Designing a minibinder against an ImmA/IrrE family metallo-endopeptidase

An arginine reaches out from a helix beside an exposed strand edge on our target, a bacterial ImmA/IrrE family metallo-endopeptidase. The binder, 63 residues long, meets this site with a strand and two helices. All structures and effects here come from computation, and none has been confirmed by experiment.

Target sequence: MGDTAPVDTRKALQQLGVLCVFMPMQETFSGMCLKHKEKRFMLVNSKVALGRQHFTIAHELYHLFIQEEFSSQICPQSSSDPVEKQADCFATFFLMPRNGVIEEFKKLGMKYTADVNIAHVLYLQQYFGVSFQSMIYRLNNLTLISDKQKETFLLYHPT

Starting binder: MRRYRVDHDESTSEELYELFSEYIELLKDYYDEHREQLSEEEKFIIREVIEVLRIARDRVARQ

Here is the predicted structure of the unmutated complex.
């Protein structure tokens, strides 16, 4: 995978030897993964937006390859479990690599945090294939937008 | 009608048939080994996935 290009989650699944099934489920169901006898399986809810599907894939890859002593789990949409927070953190870095975000930030001509507007965020979220909220949190984490900008952008609800 | 997609590489029909067969058996083995620990929701989902894989395997067999 390139350090600056968006991650191709389908190609990543194939290269890592993970069989992935996509099917519609209730919107509160994000996905499921299973590791059994050295083989890895993933189920992703196809009813939700592609950005959420990509995040679920990255989240489940953490469980399948990085978390120790894992066998299976149906993952809720959110959880306070520290392992789930680690999986969310991994998914964020996996889908929105630091160098890739900084490079696109520079290509958009932004010099200062104050230059960032909603249109920039919408472009970046589409470029990386993530939700609007995920992109905002990542930009703030990278100090490319301020805490005040983050709060302001999170009030925006694109239709 | 249930809609689904199974991600796989560009393997031959014979390779895909064997791949799907392996995962069908893997899920059955997992189900049997963890029957007492699996929730009813987990059991339902695993059975649904096995069925999806069987349909995908049958489609490959006809190619």
């Amino acid at each position: 995978m390139g350090d600056t290009a968006p991650v191709d989650t389908r190609k990543a699944l194939q290269q890592l030897g993970v069989l992935c099934v996509f099917m519609p489920m209730q919107e509160t169901f994000s996905g499921m993964c299973l590791k059994h006898k050295e083989k890895r399986f993933m189920l992703v809810n196809s009813k939700v937006a592609l950005g959420r599907q990509h995040f679920t894939i990255a989240h489940e890859l953490y469980h399948l390859f990085i978390q120790e002593e894992f066998s299976s789990q149906i993952c809720p949409q959110s959880s306070s479990d520290p392992v789930e927070k680690q999986a969310d953190c991994f998914a964020t870095f996996f889908l929105m690599p630091r160098n890739g975000v900084i490079e696109e930030f520079k290509k958009l001509g932004m010099k200062y945090t104050a230059d960032v507007n909603i249109a920039h965020v919408l472009y970046l979220q589409q470029y990386f294939g993530v939700s609007f909220q995920s992109m905002i949190y990542r930009l703030n984490n990278l100090t490319l937008i301020s805490d005040k900008q983050k709060e302001t952008f999170l009030l925006y609800h694109p239709t | 009608m249930r809609r689904y997609r199974v991600d796989h590489d560009e393997s031959t029909s014979e390779e895909l048939y064997e791949l799907f067969s392996e995962y069908i058996e893997l899920l059955k083995d997992y189900y049997d080994e963890h029957r007492e620990q699996l929730s009813e929701e987990e059991k339902f989902i695993i059975r649904e996935v096995i069925e999806v894989l069987r349909i995908a395997r049958d489609r490959v067999a006809r190619q």

Each variant is compared with its parent, the best design so far. Replacements are always in the binder.

1. Problem: With Tyr23→Trp and Glu42→Ser, would you expect a stronger or weaker binder? Solution: Far weaker, by prediction. In the parent, Tyr23 on the first helix lies against target Leu19, Lys39 and Phe41 and hydrogen-bonds to the backbone of Arg40, while Glu42 on the second helix touches target Ile74. The variant cannot be placed reliably on the target. Tryptophan may be too bulky for the tyrosine's niche, but neither replacement is tested alone.

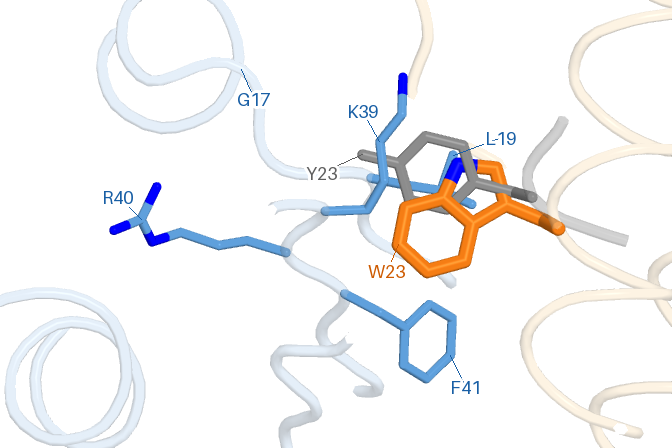
Tyr23→Trp near target Leu19, Lys39, Arg40 and Phe41, with the old side chain gray, the new one orange and target residues blue. Here and below, any dashes link polar atoms that lie close in one sampled model; the text goes by what most predictions agree on, which may be fewer bonds.

2. Problem: Should we be worried or hopeful about Asp7→Tyr with Leu26→Met? Solution: Neither; predicted binding stays about the same. On the binder's strand, position 7 gives up a salt bridge with target Arg10 and contact with Phe22, lying instead along Arg10, Leu13 and Gln14. Met26, on the first helix, adds target Leu34 to its neighbors His36 and Lys39. Binder Arg5 no longer sits close to the like-charged Arg10, but binder His8 loses its hydrogen bond to target Gln14. Gains and losses may cancel, and the parent stays.

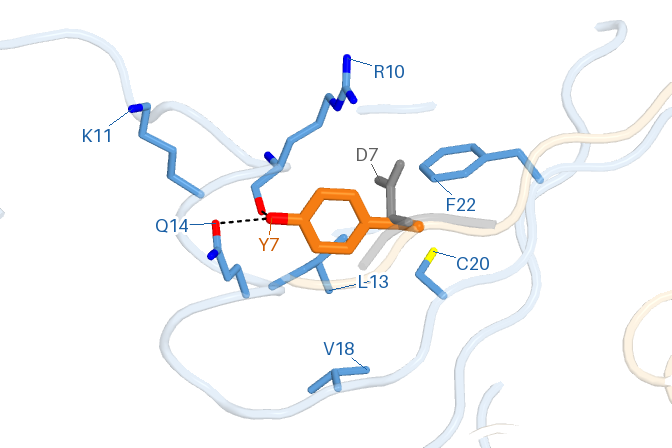
Asp7→Tyr beside target Arg10, Leu13, Gln14 and Phe22.

3. Problem: How would binding shift if the binder took on Leu26→Thr? Solution: It is predicted to strengthen greatly. Threonine touches target His36 and Lys39, as leucine did, so the visible changes lie on the second helix. Binder Glu41 and Glu42 reach target Cys75, and binder Ile45 gains Ile74 while leaving Met25. A smaller, more polar side chain may suit these polar neighbors and let the helices settle differently. Thr26 is carried forward.

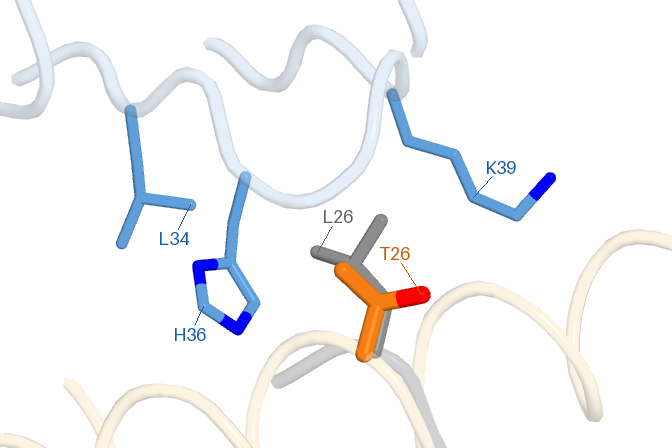
Leu26→Thr among target Leu34, His36 and Lys39.

4. Problem: Is binding worse or better with Tyr30→His? Solution: Worse, in the prediction. On the first helix, histidine keeps the tyrosine's contacts with target Leu34 and His36 and its hydrogen bond to Ser72, but no longer rests against that serine. Binder Glu41 and Glu42 also leave target Cys75. The smaller ring probably fills this space less well.

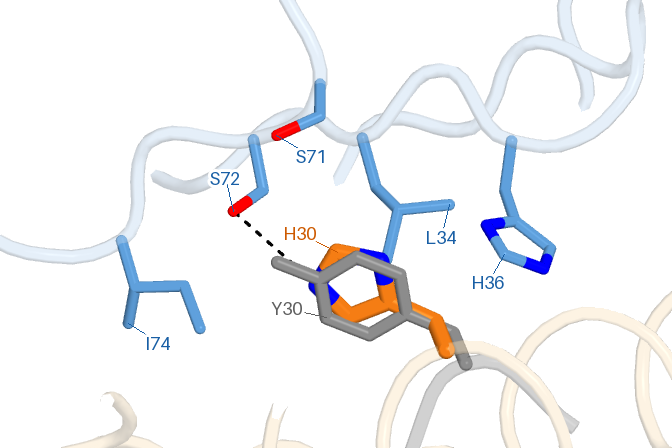
Tyr30→His near target Leu34, His36 and Ser72.

5. Problem: Does Asp9→Ala confer improved recognition of the target? Solution: No, predicted recognition worsens sharply. Asp9, in the loop after the binder's strand, only grazes target Gln14. Alanine makes fuller contact there, while binder Glu41 loses target Cys75. These small shifts do not explain the drop; aspartate may help shape the loop.

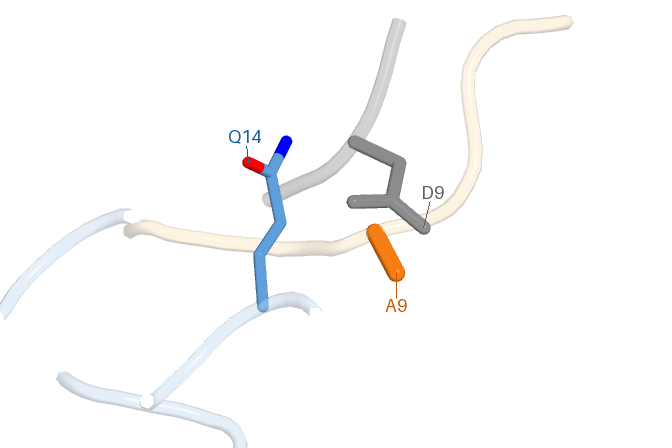
Asp9→Ala beside target Gln14.

6. Problem: How does the Ile45→Ala variant fare against its parent? Solution: It is predicted to fare far worse. Ile45, on the second helix, nestles against target Phe29 and Ile74, whereas alanine touches Met32 instead. Nearby binder residues find new partners, but the contacts with target Cys75 vanish. A methyl group is probably too little to fill this hydrophobic patch.

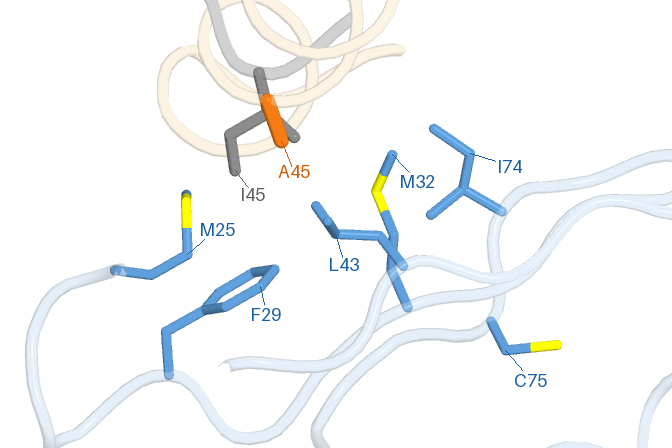
Ile45→Ala among target Phe29, Met32 and Ile74.

7. Problem: Would you call the binder stronger or weaker after Ile46→Val? Solution: Much weaker, as modelled. Ile46, also on the second helix, reaches target Ile74, but valine holds no lasting contact with the target. Being one carbon shorter seems enough to break this hydrophobic pairing.

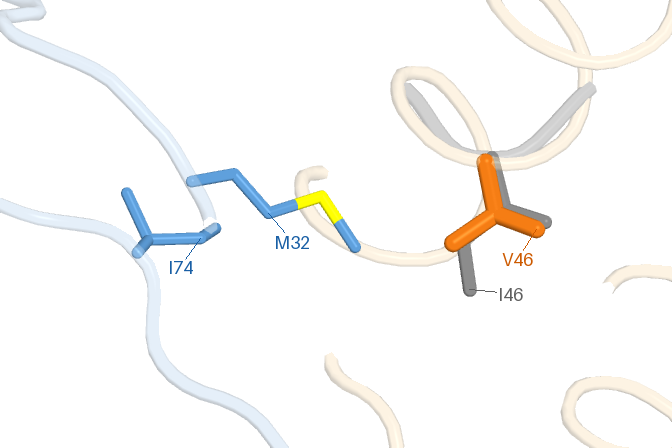
Ile46→Val near target Met32 and Ile74.

8. Problem: Are Thr26→Tyr and Leu38→Phe grounds for concern or for optimism? Solution: Concern; binding is predicted to worsen greatly. In the parent, Thr26 sits against target His36 and Lys39, and Leu38, in the loop between the binder's helices, just brushes target Ile74. With both aromatic rings added, no dependable arrangement of the complex emerges. Crowding at position 26 is plausible, though either replacement could be responsible.

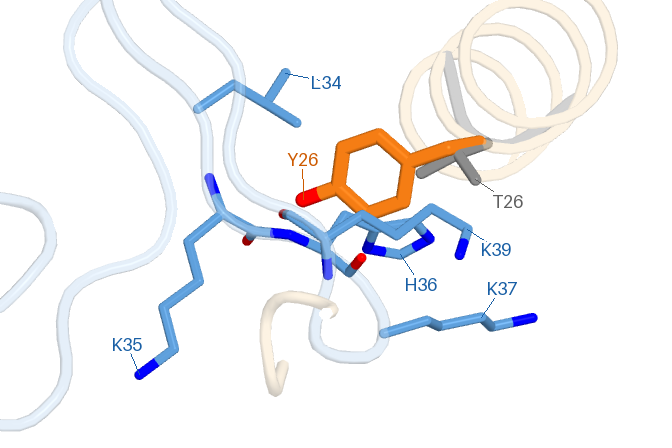
Thr26→Tyr near target Leu34, His36 and Lys39, with the variant laid onto the earlier design's pose.

9. Problem: Which way would binding move with His8→Thr? Solution: It is expected to weaken greatly. This loop position keeps its backbone hydrogen bond to target Gln14. Elsewhere, binder Glu33 gains a salt bridge with target Lys37 and binder Ile45 gains Met25, while the Cys75 contacts disappear. Nothing at position 8 itself accounts for the loss.

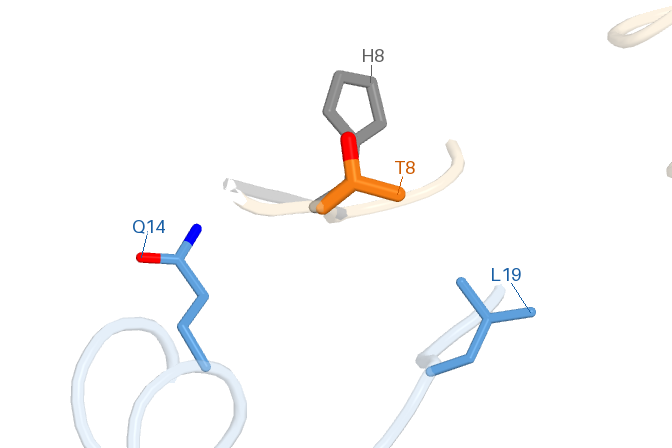
His8→Thr near target Gln14 and Leu19.

10. Problem: Is binding better or worse with Arg5→Asn? Solution: Far worse, by prediction. Arg5, on the strand, pairs backbone to backbone with target Phe22 and leans on its ring, though it also brings positive charge near target Arg10. With asparagine, the binder finds no trustworthy position. Removing the repulsion is evidently not enough; perhaps the short asparagine supports the strand poorly.

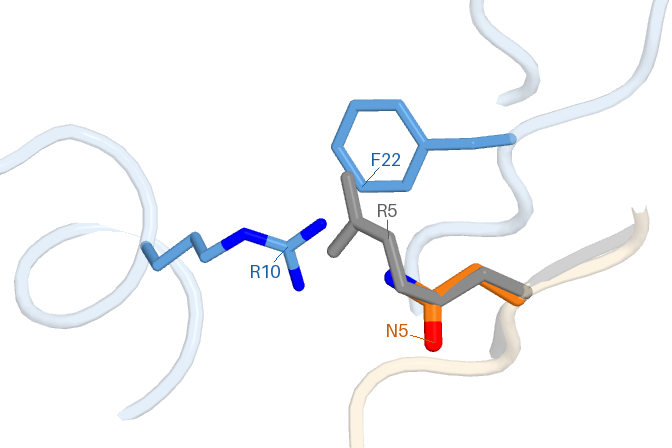
Arg5→Asn near target Arg10 and Phe22.

11. Problem: Do Arg5→Glu and Asp7→Asn confer improved recognition? Solution: Yes, predicted recognition improves. Glu5 forms a salt bridge with target Arg10 where there had been like charges. Asn7 trades the aspartate's salt bridge for a hydrogen bond to the Arg10 backbone. Both side chains lose contact with target Phe22, but the backbone pairing with Cys20 and Phe22 survives. The pair seems to complement the arginine better, although the credit cannot be divided. Both are carried forward.

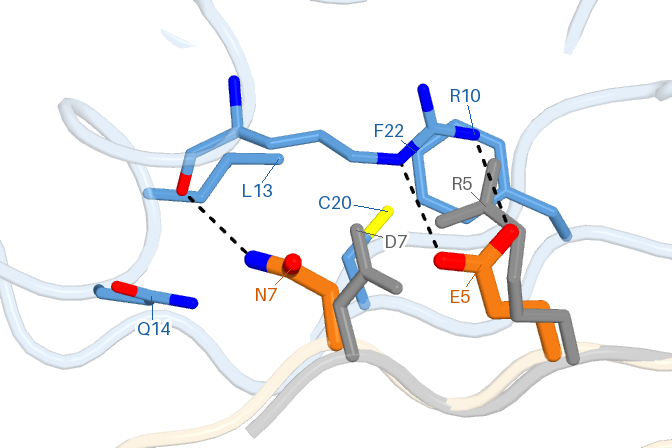
Arg5→Glu and Asp7→Asn near target Arg10, Cys20 and Phe22.

12. Problem: How does Tyr30→His fare against this new parent? Solution: It is predicted to fare worse. Histidine still touches target Leu34 and His36, but this time loses Ser72 entirely, hydrogen bond included. Added contacts on the second helix do not compensate. Both histidine variants suggest that tyrosine's longer reach matters.

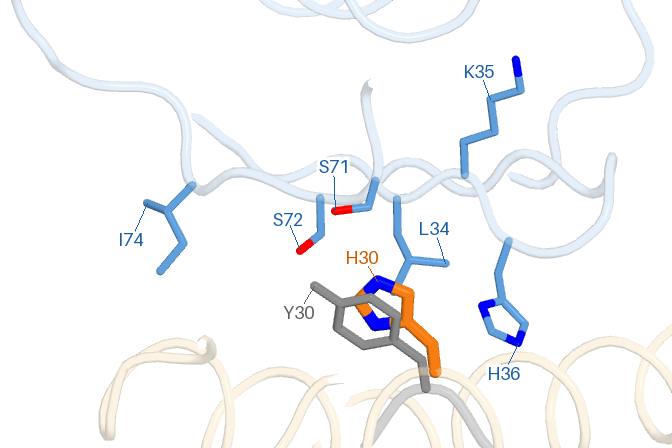
Tyr30→His among target Leu34, His36 and Ser72.

13. Problem: If His8→Tyr were made, would the binder be stronger or weaker? Solution: Far weaker, as computed. The loop's backbone hydrogen bond to target Gln14 persists, and binder Ile45 gains target Met25. The contacts offer no explanation. Since both a smaller and a larger residue do badly, histidine may be important to the loop's own shape.

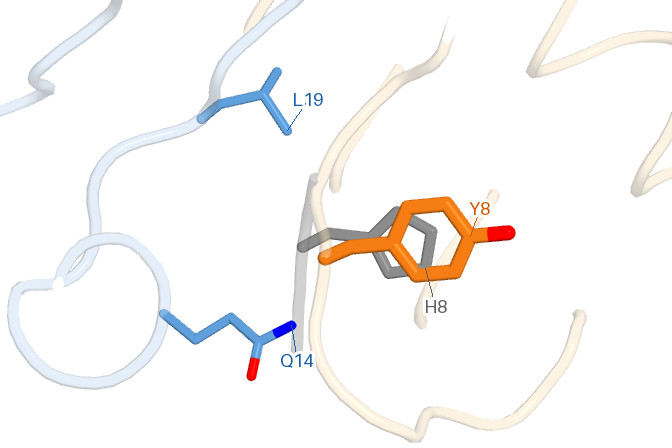
His8→Tyr near target Gln14 and Leu19.

14. Problem: Should Asn7→Phe leave us uneasy or encouraged? Solution: Uneasy; predicted binding falls steeply. The ring spreads over target Arg10, Leu13 and Gln14, and the strand still pairs with Cys20. However, phenylalanine cannot make the asparagine's hydrogen bond to the Arg10 backbone, and binder His8 loses its bond to Gln14. The added surface apparently fails to repay these polar losses.

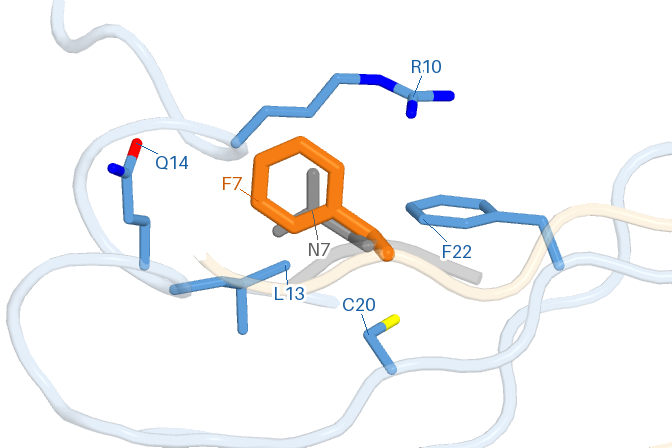
Asn7→Phe against target Arg10, Leu13 and Gln14.

15. Problem: What shift in binding would Val49→Met bring? Solution: It would likely weaken, according to the prediction. Both side chains touch target Phe41 and Leu43 from the second helix. Some contacts appear elsewhere, but binder Tyr23 loses its hydrogen bond to the target Arg40 backbone, and binder Leu27 leaves target Leu34. The longer methionine may nudge the first helix out of place.

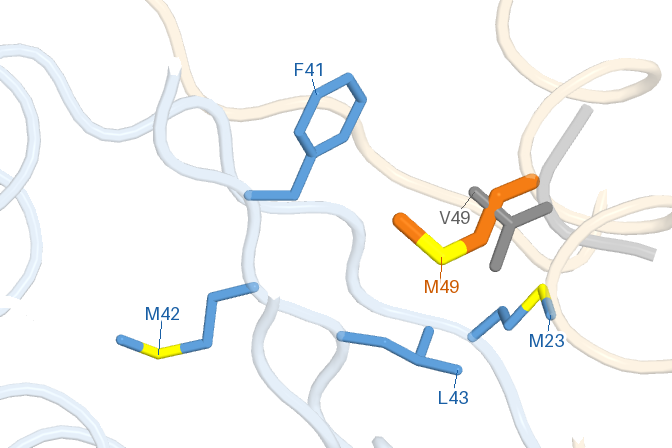
Val49→Met beside target Phe41 and Leu43.

16. Problem: Is binding worse or better with Glu41→Tyr? Solution: Neither; the prediction is about unchanged. Tyrosine keeps the glutamate's contact with target Cys75 and adds Phe29. This spot early in the second helix seems tolerant, and an extra contact brings no clear gain. The parent stays.

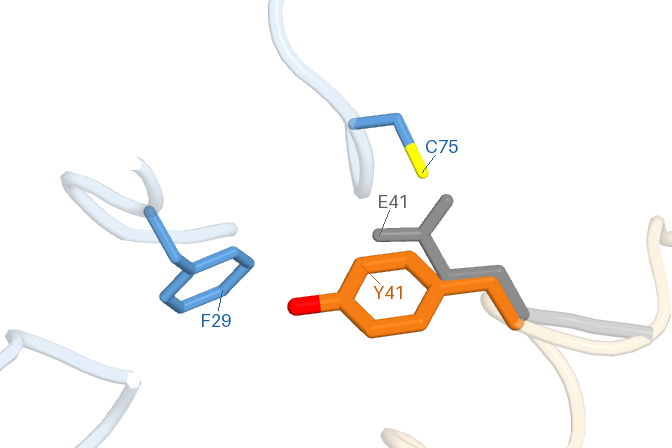
Glu41→Tyr near target Phe29 and Cys75.

17. Problem: Do Glu22→Asp and Glu42→Gly improve recognition? Solution: No; predicted recognition is essentially unaffected. On the first helix, the shorter Asp22 still touches target Lys39 but loses the salt bridge. Gly42 retains only a glancing contact with target Ile74 and Cys75, while binder Ile45 gains target Met32. Neither glutamate appears essential, at least in this combination, but the parent stays.

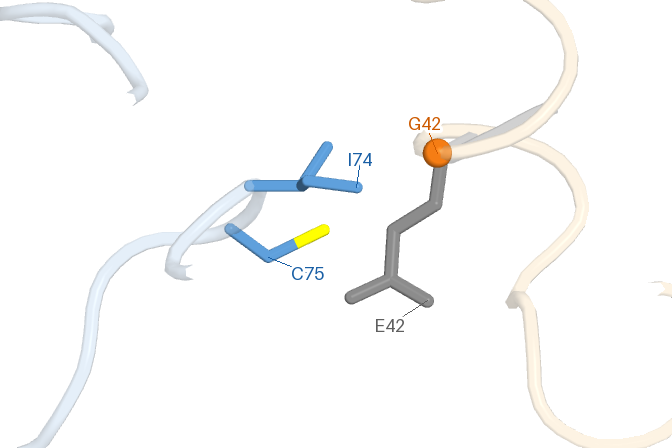
Glu42→Gly beside target Ile74 and Cys75.

18. Problem: How does the Asn7→Tyr variant compare with the parent? Solution: It is predicted to fare far worse. Tyrosine lies on target Arg10 and Gln14, and the same hydrogen bonds vanish as with phenylalanine. Tyr7 was tolerated in variant 2, but there it replaced aspartate and came with Arg5 and Met26. Its cost probably depends on what it displaces and what surrounds it.

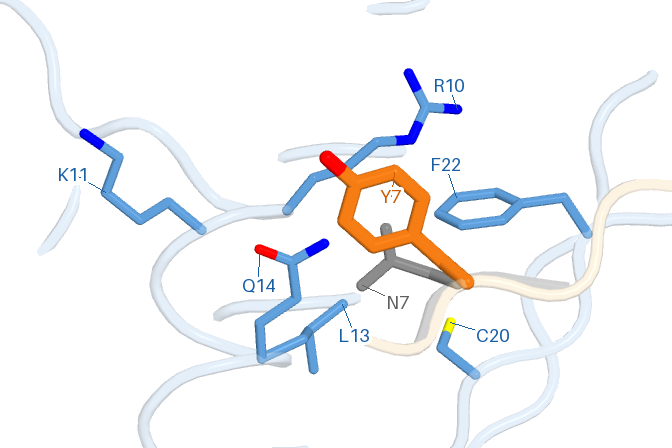
Asn7→Tyr near target Arg10, Gln14 and Cys20.

19. Problem: With Arg3→Gln and Val49→Ala, would you expect a stronger or weaker binder? Solution: Much weaker, by prediction. Position 3, just before the strand, skims target Phe22 and Pro24 either way, losing only a faint touch on Met23. Ala49 keeps target Phe41 but no longer reaches Leu43. An underfilled hydrophobic patch is the likelier cause, although the replacements are not separated.

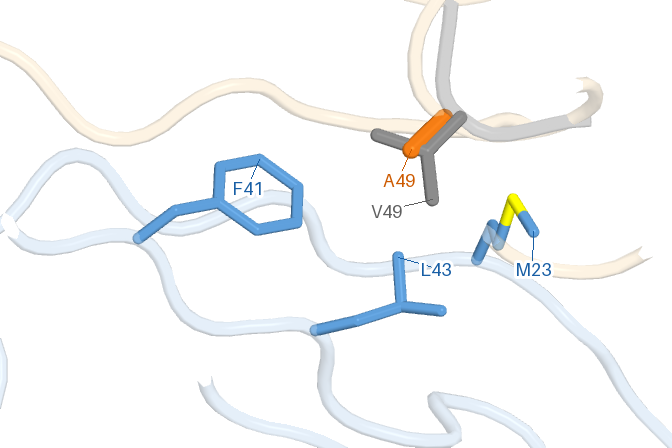
Val49→Ala near target Met23, Phe41 and Leu43.

The best design overall is variant 11, carrying Arg5→Glu, Asp7→Asn and Leu26→Thr. It is predicted to bind far better than the starting design, with a confidently modelled interface.

Final binder: MRRYEVNHDESTSEELYELFSEYIETLKDYYDEHREQLSEEEKFIIREVIEVLRIARDRVARQ

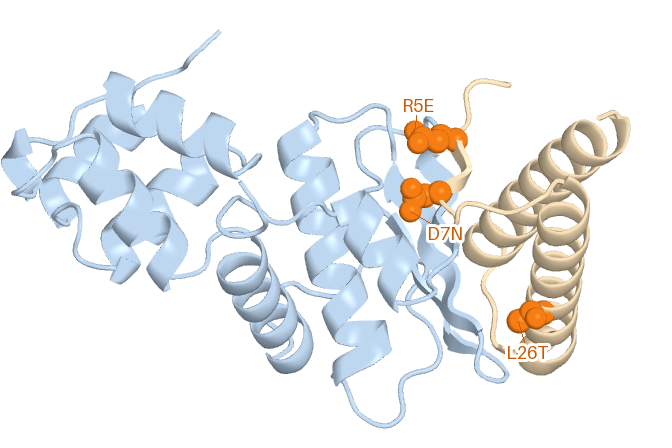
The whole final complex, with the target pale blue, the binder pale orange and side chains that differ from the start as orange spheres.

What does this target want from a binder? The predictions favor a strand paired with target Cys20 and Phe22, carrying an acidic residue at position 5 together with asparagine at position 7 to engage target Arg10. They disfavor asparagine at position 5 and aromatic rings in place of Asn7. His8 and Asp9 are best kept, though their contacts do not reveal why.

On the binder's first helix, the predictions favor a small threonine at position 26 beside target His36 and Lys39, and tyrosine rather than histidine at position 30 to reach target Ser72. Tyr23 is worth retaining against target Leu19, Lys39 and Phe41, although it is never replaced alone.

On the second helix, they favor closely fitted, branched hydrophobic side chains: Ile45 against target Phe29 and Ile74, Ile46 against Ile74, and Val49 against Phe41 and Leu43. Avoid shortening the isoleucines or lengthening the valine; shrinking the valine also looks risky. Binder positions 22, 41 and 42 appear more forgiving.